# Shaping a minibinder for citrate lyase holo-[acyl-carrier protein] synthase

Target, from Lactobacillaceae: MVAIFQTGQPQTITDVLDNRDARVALQQQLLKQYPMQTLIAIKLNIPGPIKNNDQLRRLFSAGINRFYDQLKAQTRHFQTVTQWDKPTGNELFIVVELDPTAVKKLAVEFEDHDHLGRLFDVDVVHAGNARALSRSDFQMPVRKCLLCNREAKDCARSRRHSVLELQTRISEIYTAEFDSDGGRQ

Starting binder, 70 residues: MELEDFAEFFEELYAKAQEIKDSIGDEEEAKRAILALLDEYQFQLEMLDDEDQEIAAEVFREFLREFVDN

Folding the sequences together gives this model.
């Protein structure tokens, strides 16, 4: 059994698909409400059926705080407009008065180089584009697998690593972040 | 991911689903096994970029309609 994945409501493919539809609908609504701003949609990338519990919520909050610090270094003009805390996971929706390209560079920096950011998916959307901005649109490096140097989506597509292996690594990241200070001192 | 990359991925998925359907005589048991198969692919779906996810999500819903929701 994997330490931080023992609690929570198991999600089905239908639950994931339904939540994705809800996310798309919300993003469209927010782009209409904030047409001159850039939308940031943030969530964790969690393998397996358990997408949310107290431990994953804690990881999400810690990563979000680190992302906020990086965003604040660029601008003070942003606000969180929606927060989701569902069995399908935690998600945060931010609107910001910053150029979409600058926001995408920030998102990629966080995803690739922040220790917790490696667990996150930070999507950047704006009214002038039908879909989230991609790394290839800006010739940015492809996202790397959490466990190896292969491209993340190729590694996942080929099922090179088991759910257990991925969950174990996420549990190690959780322990390193939260239990390294408290257990013996 | 381009549509051709999805073709290989989904051909594998369809082959596995057909094998389950052919090997499990009870229709409801076969549907449950096929749902369990799809659940194993949640992460692959979620790791796609937004454009590819839209395409993949439609294919998964067609798959559910064909093998599960009939």
């Amino acid at each position: 059994m994997v330490a931080i994945f023992q609690t929570g409501q198991p999600q089905t493919i239908t639950d994931v698909l339904d939540n994705r539809d809800a996310r798309v609908a919300l993003q469209q609504q927010l782009l209409k409400q904030y047409p001159m701003q850039t939308l940031i949609a943030i969530k964790l990338n969690i393998p397996g059926p358990i997408k949310n519990n107290d431990q994953l919520r804690r990881l999400f909050s810690a990563g979000i705080n680190r992302f906020y610090d990086q965003l604040k270094a660029q601008t003070r003009h942003f606000q969180t407009v929606t927060q989701w805390d569902k069995p399908t996971g935690n998600e945060l929706f931010i609107v910001v008065e910053l150029d979409p390209t600058a926001v995408k560079k920030l998102a990629v920096e966080f995803e690739d180089h922040d220790h917790l950011g490696r667990l996150f998916d930070v999507d950047v959307v704006h009214a002038g584009n039908a879909r989230a901005l991609s790394r290839s649109d800006f010739q940015m490096p492809v996202r790397k697998c959490l466990l190896c140097n292969r491209e993340a989506k190729d590694c996942a597509r080929s099922r090179r690593h088991s759910v257990l292996e991925l969950q174990t690594r996420i549990s190690e990241i959780y322990t390193a972040e939260f239990d390294s200070d408290g257990g013996r001192q | 991911m381009e549509l051709e990359d999805f073709a290989e991925f989904f051909e594998e998925l369809y082959a596995k689903a057909q094998e389950i359907k052919d090997s499990i005589g009870d229709e409801e048991e076969a549907k449950r096994a096929i749902l369990a198969l799809l659940d194993e692919y949640q992460f692959q779906l979620e790791m796609l970029d937004d454009e590819d996810q839209e395409i993949a999500a439609e294919v998964f819903r067609e798959f559910l309609r064909e093998f599960v929701d009939n």

The target site includes a helix bearing Ile13, Leu17 and Arg20, a loop from Asn45 to Lys51, and a basic stretch around Arg157 and Arg159. All structures and binding effects here come from computation, not measurement. Each trial makes swaps in the binder and is compared with the best design so far, called the reference.

## Trial 1

Q: What do Tyr41 to Glu and Glu51 to Lys do?

A: They are expected to help, and both are kept. Glu41 forms a salt bridge with target Arg159, where tyrosine packed, and position 51 moves from target Arg131 to Ser134. The whole pose also shifts, bringing binder Phe6 against target Lys153 and Arg157, so the cause may lie beyond either side chain.

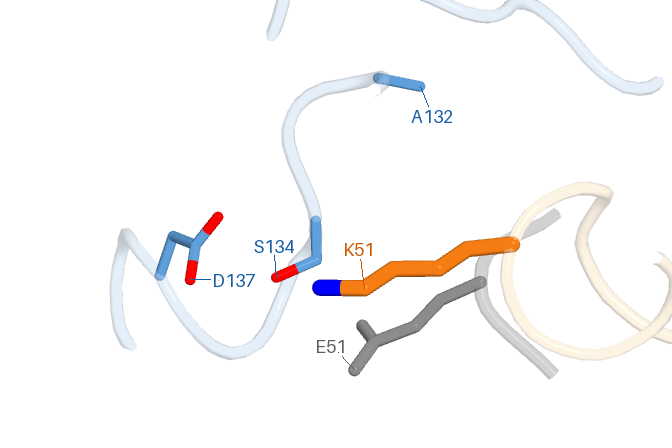
Glu51 to Lys near target Ser134 and Asp137, with the old side chain gray, the new one orange and target residues blue. Here and below, any dashes link polar atoms that lie close in one sampled model; some don't hold up in repeat predictions, and the text doesn't count them.

## Trial 2

Q: How do Gln42 to Asn and Leu45 to Thr fare?

A: Predicted binding is about the same, so the reference stays. The shorter Asn42 still rests on target Ile13. Leu45 only grazed target Ala156, so probably little is lost when threonine makes no steady contact.

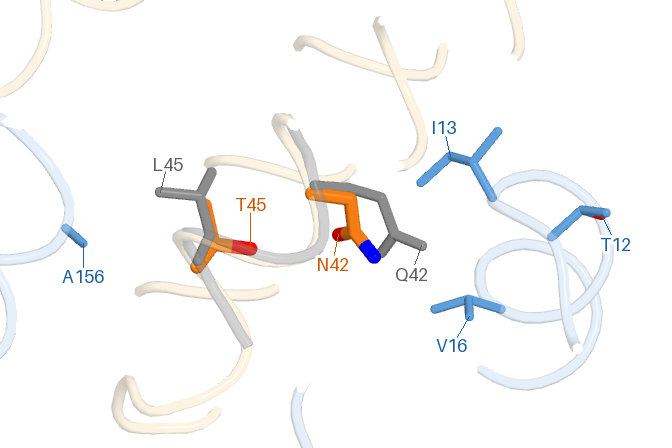
Gln42 to Asn and Leu45 to Thr, with target Ile13, Val16 and Ala156.

## Trial 3

Q: What about Phe43 to Leu, Glu46 to Tyr and Phe60 to Met?

A: The design is predicted to bind far worse and is dropped. Leu43 keeps phenylalanine's contact with target Gly48 but misses Pro49 and Val163. Tyr46 reaches target Leu166, giving up glutamate's salt bridge to Lys51 and hydrogen bond to the Gly48 backbone. Met60 still meets target Ile13, so the losses at 43 and 46 are likelier causes.

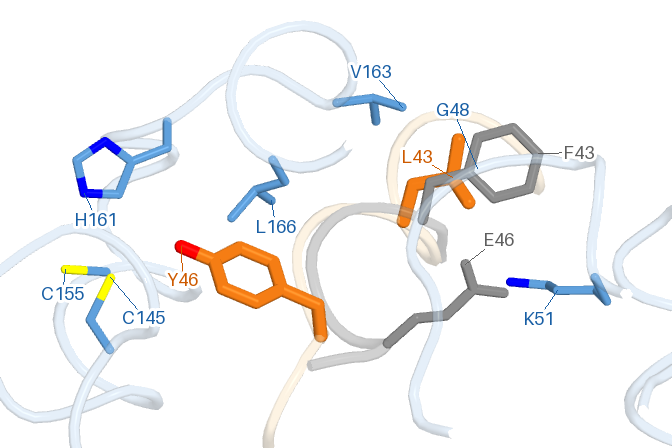
Glu46 to Tyr and Phe43 to Leu, with target Gly48, Lys51, Val163 and Leu166.

## Trial 4

Q: What follows from Glu41 to Tyr, Phe43 to Trp and Leu45 to Thr?

A: The modelled interaction gets stronger, making this the reference. Tyr41 trades the salt bridge with target Arg159 for packing and a hydrogen bond. Trp43 lays a broader ring over the same target Gly48, Pro49 and Val163, while Thr45 has no steady partner. Either ring could account for the gain.

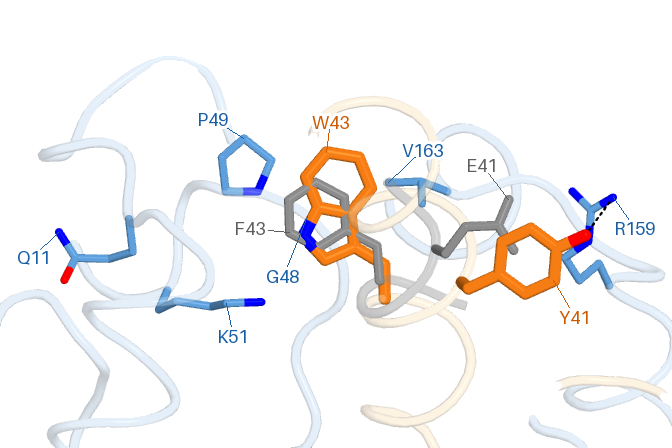
Phe43 to Trp and Glu41 to Tyr, with target Gly48, Pro49, Arg159 and Val163.

## Trial 5

Q: How does the binder take Glu12 to Gln, Tyr41 to Thr and Phe60 to Tyr?

A: It is predicted to bind much more weakly, and the reference stands. Gln12 loses a salt bridge to target Arg159, which the short Thr41 hardly reaches. Tyr60 stays on target Ile13 but brings a hydroxyl to a greasy contact. Binder Asp50 also loses salt bridges, so several causes are plausible.

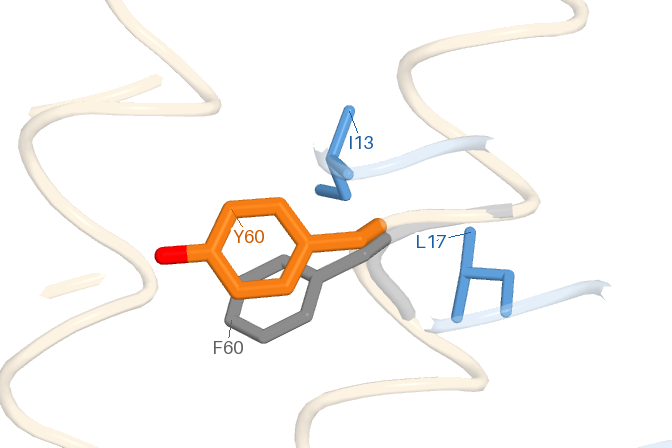
Phe60 to Tyr, with target Ile13 and Leu17.

## Trial 6

Q: What comes of Leu38 to Ala, Gln42 to Leu and Lys51 to Ser?

A: The design is predicted to bind more tightly and becomes the reference. Ala38 still touches target Ile13, and Leu42 extends its contact from Ile13 to Val16, a good match for a nonpolar side chain. Ser51 removes a positive charge near target Arg131. Their separate contributions are unknown.

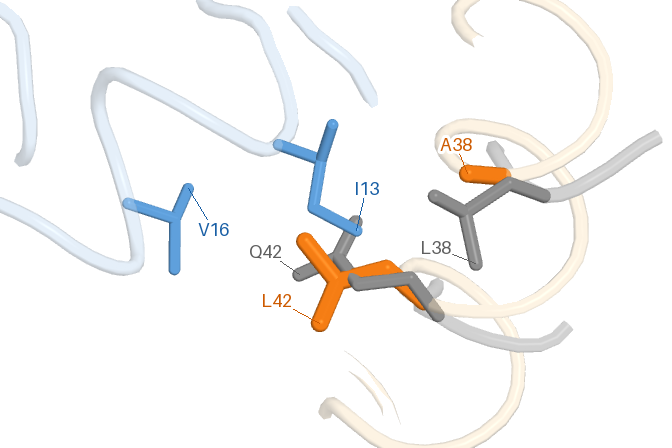
Gln42 to Leu and Leu38 to Ala, with target Ile13 and Val16.

## Trial 7

Q: What do Asp5 to Gln and Phe9 to Glu do in the first helix?

A: They are expected to hurt badly and are discarded. The variant has no reliable modelled placement, so its contacts are uncertain. Asp5 only brushed the target, whereas Phe9 lay against target Arg157 and Arg159. Losing that ring may matter most, even though glutamate offers a complementary charge.

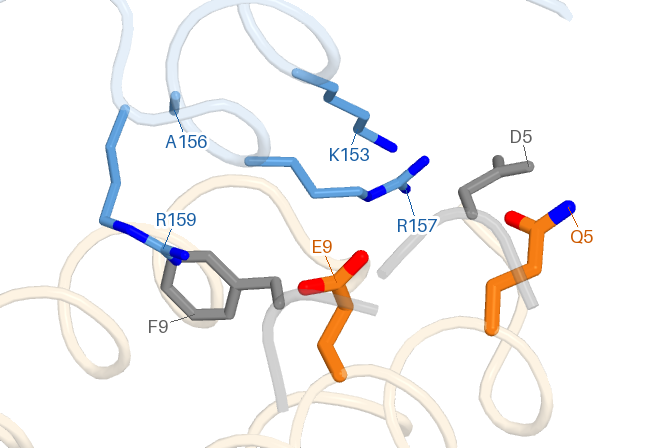
Phe9 to Glu and Asp5 to Gln, with target Lys153, Arg157 and Arg159.

## Trial 8

Q: Where do Asp50 to Arg and Leu64 to Tyr lead?

A: The modelled interaction gets weaker, and neither is kept. Asp50 formed salt bridges with target Arg20, Arg23 and Lys43. Arginine pairs with target Asp121 and Asp123 instead, but sits near the like charges of Arg23 and Lys43, apparently a poorer trade. Tyr64 also loses leucine's contact with target Ile13.

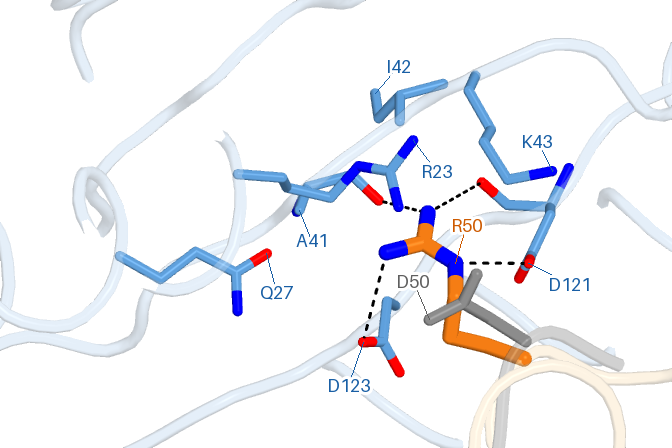
Asp50 to Arg, with target Arg23, Lys43, Asp121 and Asp123.

## Trial 9

Q: What happens with Ala38 to Ile, Phe60 to Tyr and Arg61 to Gln?

A: Predicted binding is much worse, so the reference holds. Positions 38 and 60 still contact target Ile13. Gln61 remains on target Leu17 but loses arginine's salt bridge to Asp21. Binder Asp39 also lets go of target Thr12 and Ile13, perhaps because larger neighbors crowd this patch.

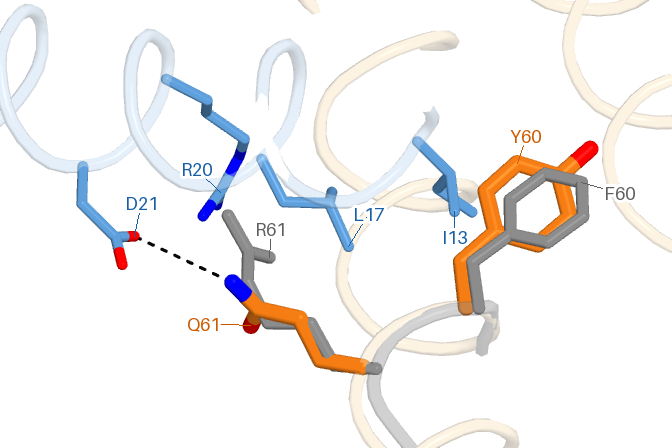
Arg61 to Gln and Phe60 to Tyr, with target Ile13, Leu17 and Asp21.

## Trial 10

Q: What is the effect of Leu35 to Gln, Gln53 to Glu and Glu54 to Ser?

A: The variant is predicted to bind far more weakly and is set aside. Glu53 trades a hydrogen bond with target Asn45 for a salt bridge to Lys43, at the possible cost of repulsion from Asp121. Ser54 reduces a salt bridge with target Arg20 to a hydrogen bond. Position 35 stays marginal.

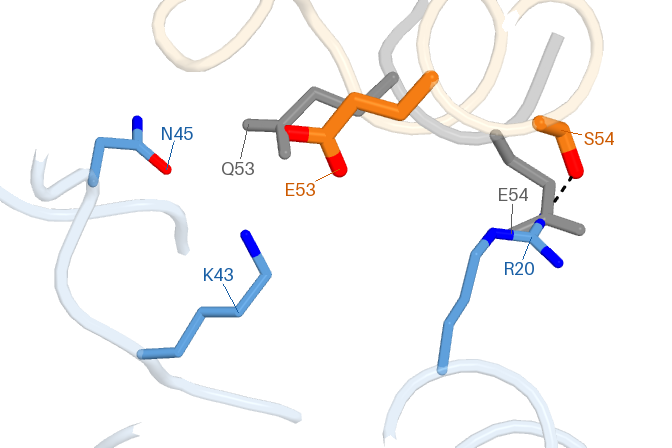
Gln53 to Glu and Glu54 to Ser, with target Arg20, Lys43 and Asn45.

## Trial 11

Q: How does the loop respond to Leu48 to Phe and Asp49 to Glu?

A: The modelled interaction gets much weaker, and both are dropped. Phe48 keeps target Ala156 but loses leucine's contacts with Ala152 and Lys153 and its backbone hydrogen bond to Asn45. Glu49 holds target Arg135 but leaves Arg143. The bulkier pair may unseat the loop.

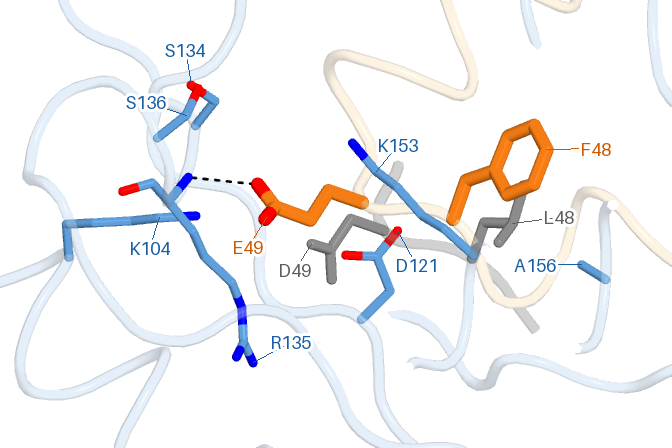
Asp49 to Glu and Leu48 to Phe, with target Arg135, Lys153 and Ala156.

## Trial 12

Q: And Asp49 to Pro with Ser51 to Lys?

A: Predicted binding is essentially level, leaving the reference in place. Pro49 still rests on target Arg143. It gives up salt bridges to target Arg135 and Arg143 but also escapes the like charges of Glu111 and Asp121, which may even out. Lys51 hydrogen-bonds to target Ser134 while sitting near positive Arg131.

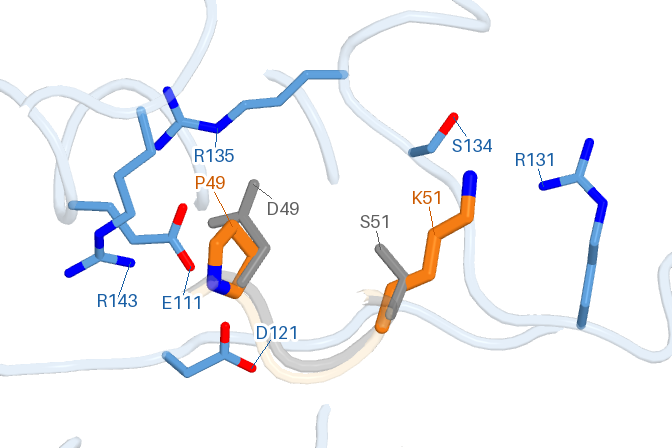
Asp49 to Pro and Ser51 to Lys, with target Arg131, Ser134, Arg135 and Arg143.

## Trial 13

Q: What do Tyr41 to His, Glu54 to Asp and Phe60 to His bring?

A: They are expected to hurt and are not kept. His41 loses tyrosine's hydrogen bond and most of its contact with target Arg159. Asp54 preserves the salt bridge to target Arg20. His60 still touches target Ile13, though a polar ring probably suits it less.

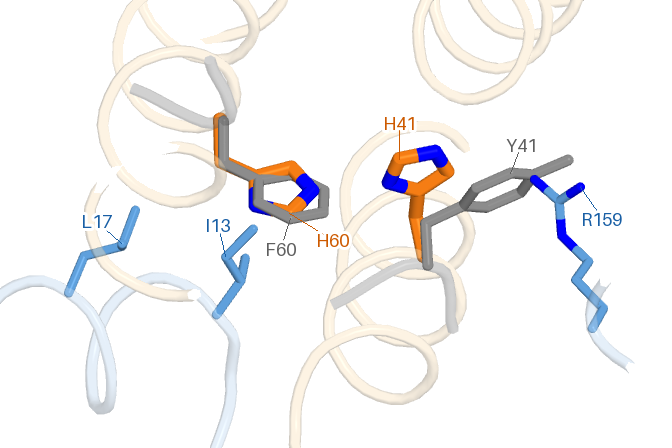
Phe60 to His and Tyr41 to His, with target Ile13, Leu17 and Arg159.

## Trial 14

Q: How do Asp49 to Gln, Glu54 to Tyr and Arg61 to Asn compare?

A: The design is predicted to bind far worse than the reference, which stays. Gln49 replaces salt bridges with hydrogen bonds to target Glu111 and Arg135. Tyr54 leaves target Arg20 for Val24, and Asn61 scarcely reaches target Leu17 or Asp21. Since position 49 tolerates uncharged proline, the charges lost at 54 and 61 are more suspect.

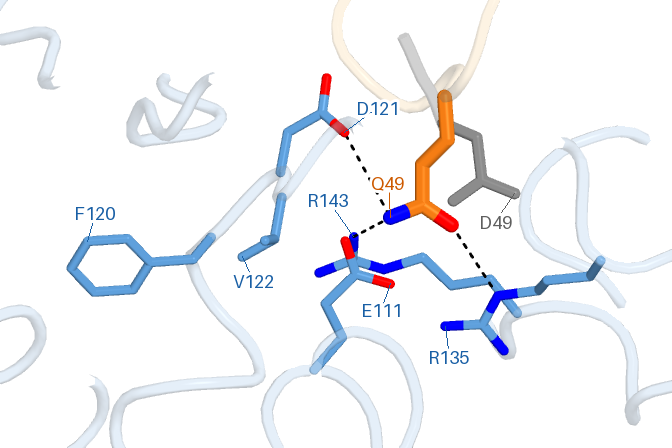
Asp49 to Gln, with target Glu111, Arg135 and Arg143.

## Trial 15

Q: What results from Leu35 to Phe and Asp49 to Pro?

A: The modelled interaction is about unchanged, and neither is adopted. Phe35 settles against target Thr12, Ile13 and Thr14, where leucine made only glancing contact, and Pro49 again keeps target Arg143. The added packing brings no clear net gain.

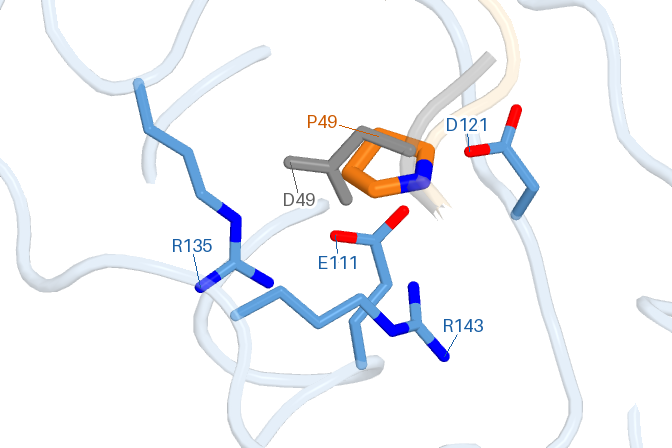
Asp49 to Pro, with target Glu111, Asp121, Arg135 and Arg143.

## The final design

The best design comes from trial 6: MELEDFAEFFEELYAKAQEIKDSIGDEEEAKRAILALADEYLWQTEMLDDSDQEIAAEVFREFLREFVDN

It carries Leu38 to Ala, Gln42 to Leu, Phe43 to Trp, Leu45 to Thr and Glu51 to Ser. It has a confidently modelled interface and is predicted to bind far better than the start.

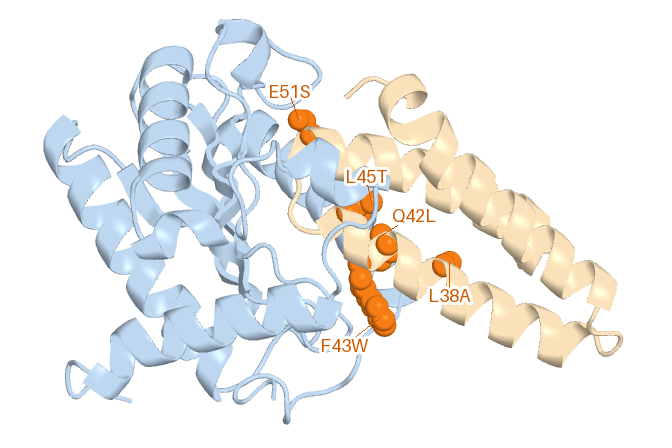
The final complex, with the target pale blue, the binder pale orange and side chains that differ from the start as orange spheres.

## What the target wants

Because swaps came in groups, preferences at single positions are inferences. The predictions favor nonpolar binder residues around target Ile13: Ala38, Leu42, Phe60 and Leu64. They also favor a large ring at binder position 43 over target Pro49 and Val163, binder Phe9 and Tyr41 against target Arg159, and binder Leu48 beside target Ala152 and Ala156.

The favored charges pair binder Glu46 with target Lys51, Asp50 with Arg20, Arg23 and Lys43, Glu54 with Arg20, and Arg61 with Asp21. Binder positions 45 and 51 look permissive, and 49 accepts aspartate or proline.

The predictions argue against removing the rings at binder positions 9 and 43, enlarging Leu48, replacing Phe60 with a more polar ring, reversing the charge at 50, or neutralizing 46, 54 and 61.